Scientist: How does a nanobody grip a helical surface where greasy side chains sit among charged ones, next to a loop-like tail? The target is a predicted transcriptional regulator from Anaerobiospirillum thomasii, and both chains are numbered sequentially.

Target: MDGRLFQRVRQSLGLTAAELAEKLSVSKVYISMIETNKRPVSELQELKIKALLRDAVVNGDDELFRLVFTIRDEHETSKSTLNF

Starting nanobody: QVQLVESGGGSVQAGGSLRLSCAASGSTSSIIAMGWFRQAPGKEREGVAALMTKSGSTYYADSVKGRFTVSLDNAKNTVYLQMNSLKPEDTALYYCAALVPNSGPLTRNALIFYWGQGTQVTVSA

Predicted complex (target, then binder):
């Protein structure tokens, strides 16, 4: 997951950078650095934001549902599952 | 595990209609959304239409809005795609997809897509 996808998920969740930083137990500066590709998304933070996305879709969030169907994973091929 | 079987593809002239069907089997109670993707030669697979199984909320790609309708028969675990006013640009391999959440605190695959084998739609000018 790159920083632009991370930011799209955060924005679709309706969270500010500060609110997401609190949910992930990181600094707002760290979120800003990830989303501008100044720092890679750690494996732990990727897992955490994917869990937030899953829970939102399961709870009927239509915007997140639509996002899941529009996302292209750069590492997926035509036969692969588009998993989060 | 979820298995998906598509049917209804074929060849039509521009302006024509087709209806795709996809039957789900296996752990179908785990499915939270079903829908359709398509892939044309040399292009990335793109979402076409989908719906949430409980709420009935829908998604449509801008290129198909007003022409395509997705619907679901929950009793048969079957999703349909009614494709009207078909254009040559709609020519693609169409894939049925089912979305299943992976229940766990932290997992690499929090949401999993299951895929059918694909059914060809060809629209000639």

Colleague: It must cover the greasy parts while giving polar groups partners or access to water. Every structure and effect here is computed, with no lab measurement behind it.

Scientist: Our template is the best binder so far. With asparagine in place of its Tyr59 and histidine in place of Asn102, is binding better or worse?

Colleague: Far worse, by prediction. Tyr59 in CDR2 lies against target Phe65, Arg66, Phe69 and Thr70, while Asn102 in CDR3 makes a backbone hydrogen bond to target Arg54. The candidate has no reliable pose, but losing that broad ring may matter.

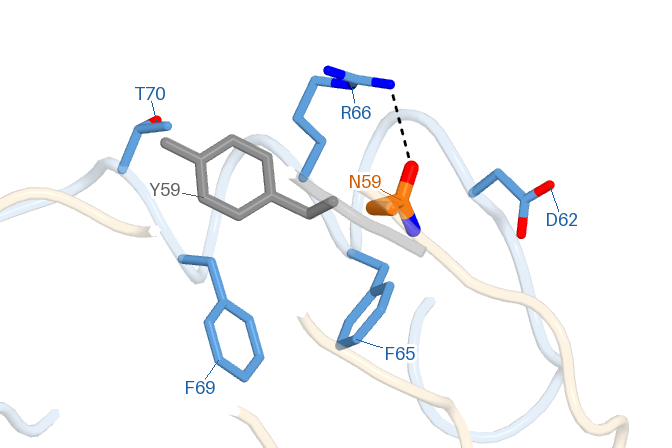
Asparagine in place of Tyr59 near target Phe65, Arg66 and Phe69, with the old side chain gray, the new orange and the target blue. Dashes in these pictures mark polar contacts in a single prediction; only those that persist from model to model count as bonds in the text.

Scientist: Do tyrosine in place of Leu99 and valine in place of Phe113 help or hurt?

Colleague: They are predicted to hurt badly. Both original CDR3 residues touch target Val68, and Phe113 also covers target Phe69 and Leu82. No convincing complex emerges; enlarging one and shrinking the other may spoil their fit.

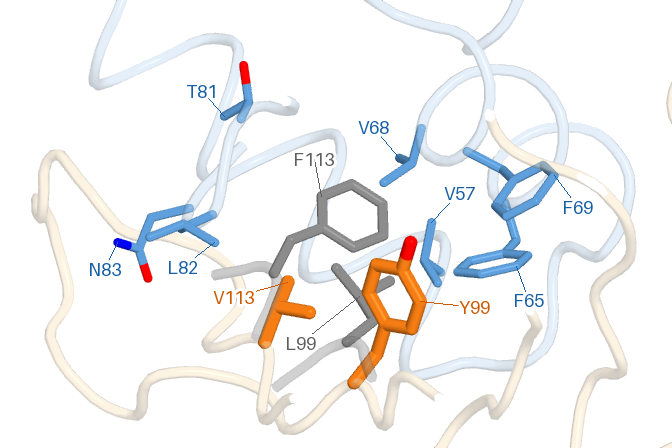
Tyrosine in place of Leu99 and valine in place of Phe113, near target Val68, Phe69 and Leu82.

Scientist: Should arginine in place of Asn102, tyrosine in place of Ala110 and glycine in place of Leu111 increase affinity?

Colleague: No, a large decrease is expected. CDR3's Ala110 and Leu111 pair their backbones with target Phe84, and Leu111 rests on target Leu53, Arg54 and Val57. Placement becomes uncertain, perhaps because glycine removes that hydrophobic anchor.

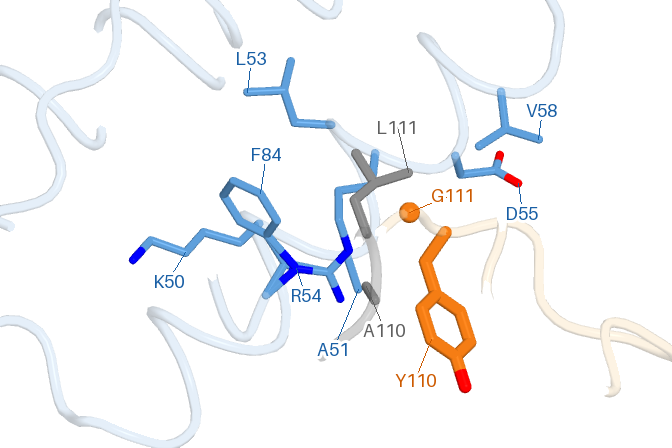
Tyrosine in place of Ala110 and glycine in place of Leu111, near target Leu53, Arg54 and Phe84.

Scientist: Briefly, phenylalanine in place of Arg108, leucine in place of Ile112, and binding?

Colleague: Severely impaired, in the prediction. These CDR3 swaps remove a salt bridge to target Glu43 and reshape a side chain touching target Asn83. Without a trustworthy pose, the cause stays open.

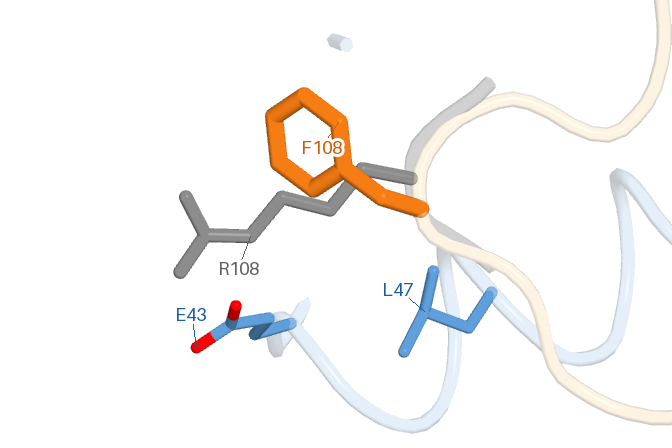
Phenylalanine in place of Arg108, near target Glu43 and Leu47.

Scientist: Valine in place of Ile32, glycine in place of Ala33 and asparagine in place of Met52: better or worse?

Colleague: Predicted better, so this becomes the template. In CDR1, residue 32 moves from target Val58 to Val57, and Gly33 nearly lets go of target Phe65 and Phe69. In CDR2, Asn52 keeps methionine's contact with Phe65 and adds hydrogen bonds to target Asp62 and the Gly60 backbone. Binder Ser55 and Tyr59 also bond to Asp62. That polar network plausibly helps, though no swap is isolated.

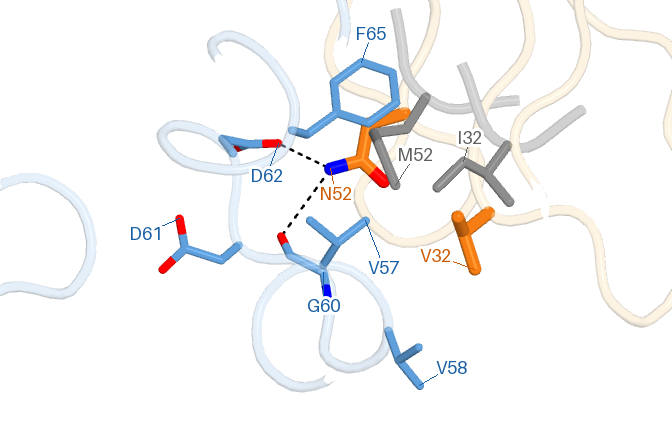
Valine in place of Ile32 and asparagine in place of Met52, near target Val57, Gly60, Asp62 and Phe65.

Scientist: Do leucine in place of Ala50 and aspartate in place of Ser55 help or hurt?

Colleague: They should hurt greatly, the prediction says. Leucine touches target Phe65 and Phe69, as alanine does. Elsewhere in CDR2, aspartate trades serine's hydrogen bond with target Asp62 for a like charge, suggesting repulsion.

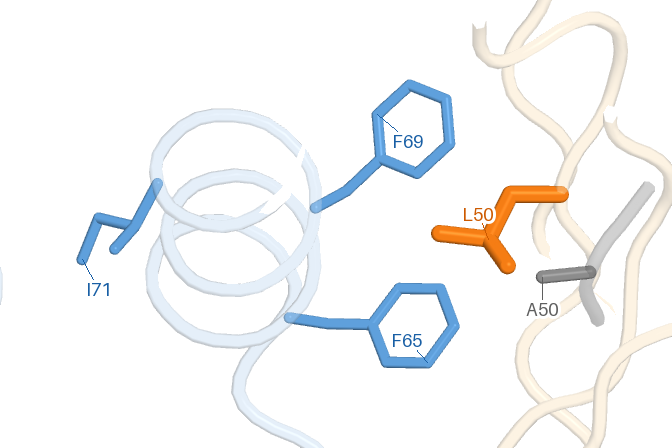
Leucine in place of Ala50, near target Phe65, Phe69 and Ile71.

Scientist: Are leucine in place of Asn52 and threonine in place of Lys54 expected to raise affinity?

Colleague: No, a decrease is expected. Leucine touches target Gly60 and Phe65 but cannot make asparagine's hydrogen bonds. Threonine only grazes Gly60, which the longer lysine rests against. Either loss could loosen CDR2.

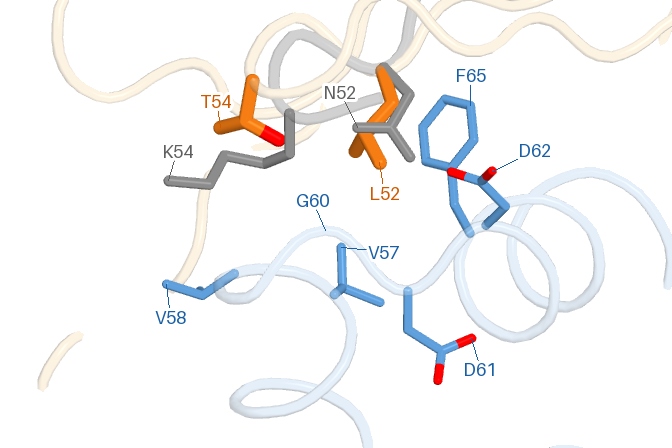
Leucine in place of Asn52 and threonine in place of Lys54, near target Gly60, Asp62 and Phe65.

Scientist: What do threonine in place of Asn102 and tyrosine in place of Ser103 do to binding?

Colleague: They are predicted to improve it, and both join the template. Thr102 preserves the backbone bond to target Arg54, and Tyr103 lies against that arginine, where serine has no lasting contact. Aromatic rings suit arginine's flat, charged end, which may outweigh the contacts lost by binder Gly104 and Leu106.

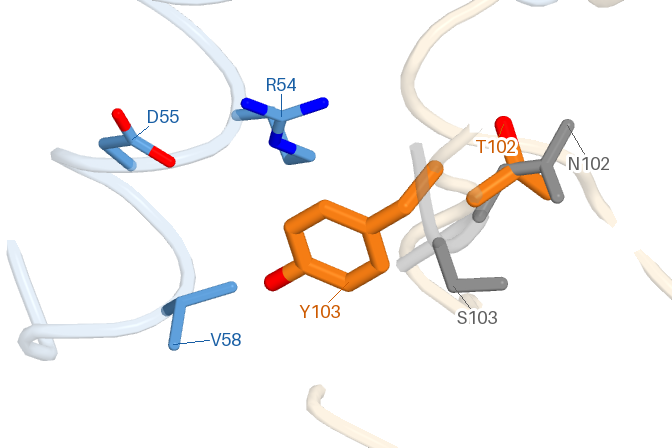
Threonine in place of Asn102 and tyrosine in place of Ser103, near target Arg54, Asp55 and Val58.

Scientist: Arginine in place of Lys54, threonine in place of Leu106 and serine in place of Thr107: better or worse?

Colleague: Neither; predicted binding is about the same, and the template stays. Arginine still touches target Gly60 and swaps packing on target Val58 for a hydrogen bond to its backbone. The two CDR3 positions hardly meet the target either way.

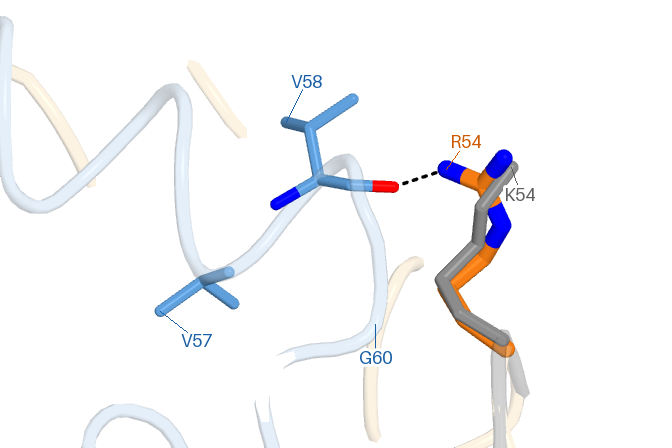
Arginine in place of Lys54, near target Val58 and Gly60.

Scientist: Do proline in place of Gly33, tryptophan in place of Tyr59 and tyrosine in place of Phe113 help or hurt?

Colleague: They hurt predicted binding. Proline adds packing on target Val57, Phe65 and Phe69, and Tyr113 bonds to the target's Val68 backbone. But tryptophan loses Tyr59's hydrogen bond to target Asp62, and binder Leu99, Arg108 and Leu111 lose contacts. Those costs may outweigh the gains.

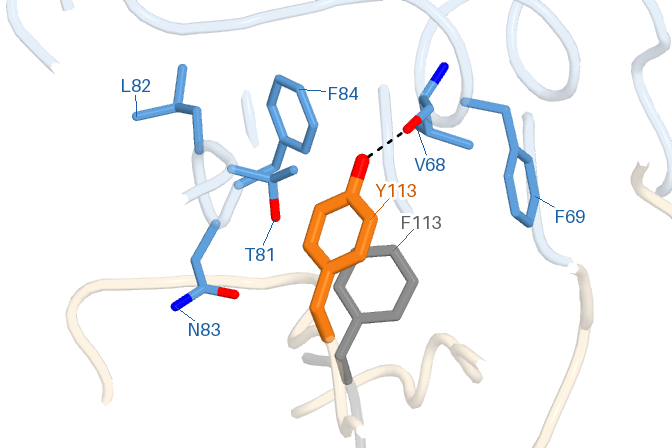
Tyrosine in place of Phe113, near target Val68, Leu82 and Asn83.

Scientist: Should serine in place of Gly104 and serine in place of Thr107 increase affinity?

Colleague: Yes, an increase is expected, and the template takes both. The contacts don't explain it: in CDR3, position 104 remains unengaged, 107 still just brushes target Leu47, and Arg108 loses its salt bridge to target Glu43.

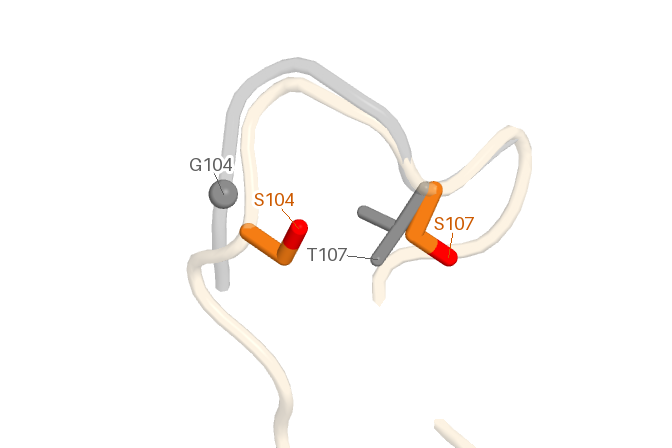
Serine in place of Gly104 and of Thr107, with no target residue close enough to draw.

Scientist: Briefly, leucine in place of Gly35, isoleucine in place of Ala50, glycine in place of Tyr103, and binding?

Colleague: Heavily impaired, as modelled. The binder shifts. CDR1's Leu35 finds no steady partner where glycine skims target Phe69, Ile50 loses alanine's contact with target Ile71, and Gly103 scarcely reaches target Arg54. Crowding and the missing ring could both contribute.

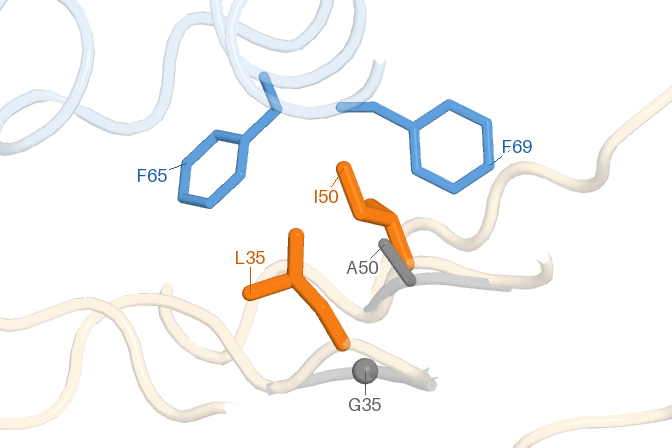
Leucine in place of Gly35 and isoleucine in place of Ala50 near target Phe65 and Phe69, with the old binder overlaid on the new pose.

Scientist: Isoleucine in place of Val32, arginine in place of Met34 and threonine in place of Tyr103: better or worse?

Colleague: Far worse, by prediction. The CDR1 contacts change little: 32 keeps target Val57 and Val58, and 34 skims target Phe69. Threonine loses tyrosine's hold on target Arg54, a possible cause. Position 34 usually faces the nanobody's core, where arginine would also be awkward.

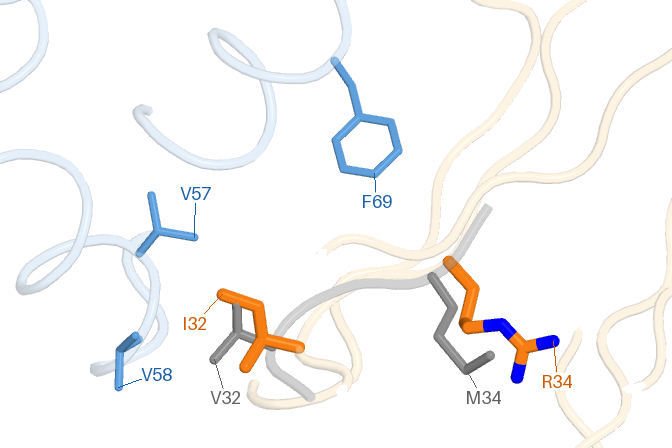
Isoleucine in place of Val32 and arginine in place of Met34, near target Val57, Val58 and Phe69.

Scientist: Do lysine in place of Leu99, arginine in place of Ala110 and tyrosine in place of Phe113 help or hurt?

Colleague: They are predicted to hurt badly, leaving no dependable pose. Lysine puts charge where leucine meets target Val68 and Phe69, tyrosine adds a hydroxyl there, and arginine replaces an alanine beside target Lys50 and Arg54. Buried charge and repulsion are plausible explanations.

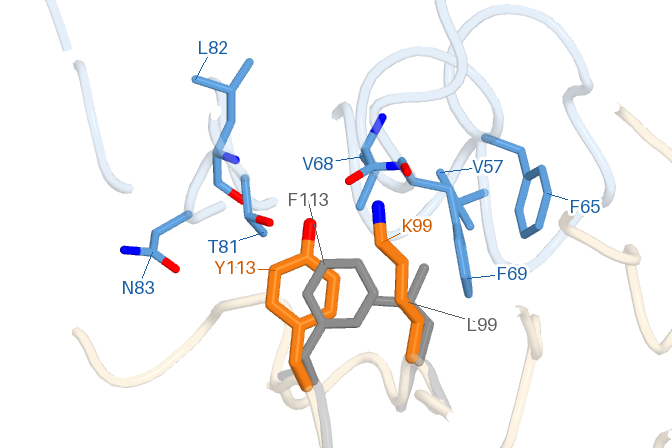
Lysine in place of Leu99 and tyrosine in place of Phe113 near target Val68 and Phe69, overlaid on the template's pose.

Scientist: Are aspartate in place of Asn52 and asparagine in place of Phe113 expected to raise affinity?

Colleague: No, a large drop is expected. Asp52 loses asparagine's hydrogen bonds and sets a like charge beside target Asp62. Asn113 bonds to the target's Leu82 backbone but abandons Val68 and Phe69. The binder shifts, perhaps because both patches are now mismatched.

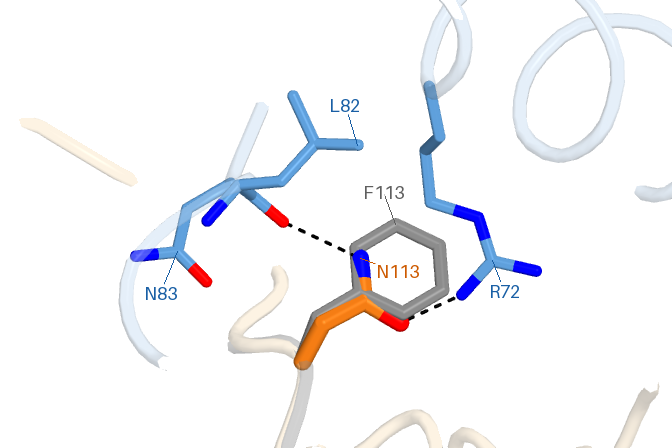
Asparagine in place of Phe113 near target Leu82 and Asn83, with the old binder overlaid on the new pose.

Scientist: What do leucine in place of Ala50 and aspartate in place of Lys54 do to binding?

Colleague: They impair it, in the prediction. Leucine keeps target Phe69 and gains Arg66 but loses Phe65 and Ile71. Aspartate gives up lysine's packing on target Val58 and Gly60. Binder Val32 and Asn52 also lose contacts, suggesting a poorer seat.

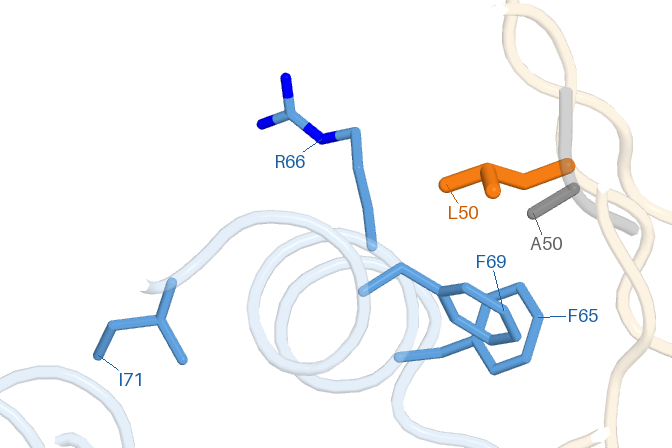
Leucine in place of Ala50, near target Phe65, Arg66, Phe69 and Ile71.

Scientist: Tyrosine in place of Gly33, phenylalanine in place of Ala50 and glutamate in place of Arg108: better or worse?

Colleague: Predicted far worse. Glu108 keeps the backbone bond to target Lys50. Tyr33 reaches target Val57 and Phe65, but Phe50 loses target Ile71, the pose shifts, and binder Asn52 leaves target Gly60 and Phe65. Two rings may be too bulky here.

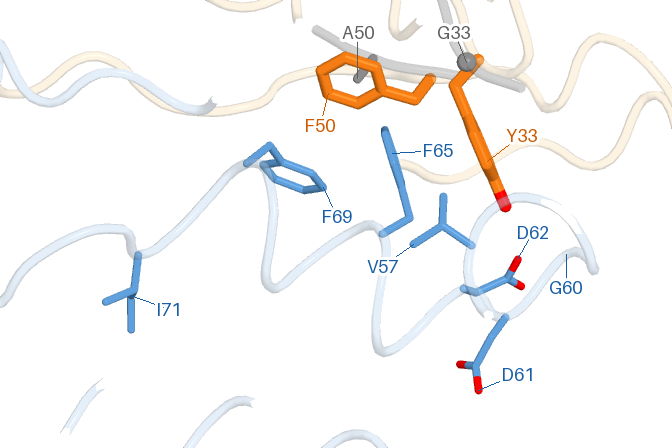
Tyrosine in place of Gly33 and phenylalanine in place of Ala50, near target Val57, Phe65 and Phe69.

Scientist: Which candidate is best overall?

Colleague: The template carrying Val32, Gly33, Asn52, Thr102, Tyr103, Ser104 and Ser107. Its modelled interface is confident, and its predicted binding is far better than the starting nanobody's.

Final nanobody: QVQLVESGGGSVQAGGSLRLSCAASGSTSSIVGMGWFRQAPGKEREGVAALNTKSGSTYYADSVKGRFTVSLDNAKNTVYLQMNSLKPEDTALYYCAALVPTYSPLSRNALIFYWGQGTQVTVSA

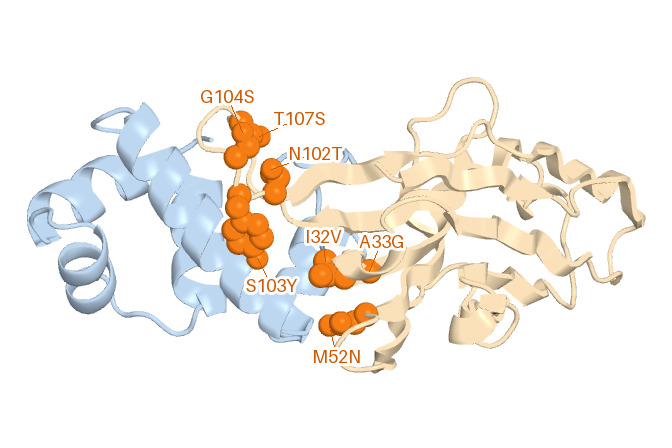
The final complex, with the target pale blue, the binder pale orange and side chains that differ from the start as orange spheres.

Scientist: So what does this target want?

Colleague: The predictions favor hydrophobic binder residues at 99, 111 and 113 around target Val68, with small ones at 33 and 50 facing target Phe65 and Phe69. Target Asp62 suits neutral hydrogen-bond donors: binder Asn52, Ser55, Ser57 and Tyr59. Target Arg54 suits a ring at binder 103, while binder 54 takes a long basic side chain. Binder Ala110 and Leu111 should keep their backbone pairing with target Phe84.

The predictions disfavor acids near target Asp62, bulk at binder 50, and charged or smaller replacements for the hydrophobic anchors. Since the swaps come in groups, each single-position preference remains an inference.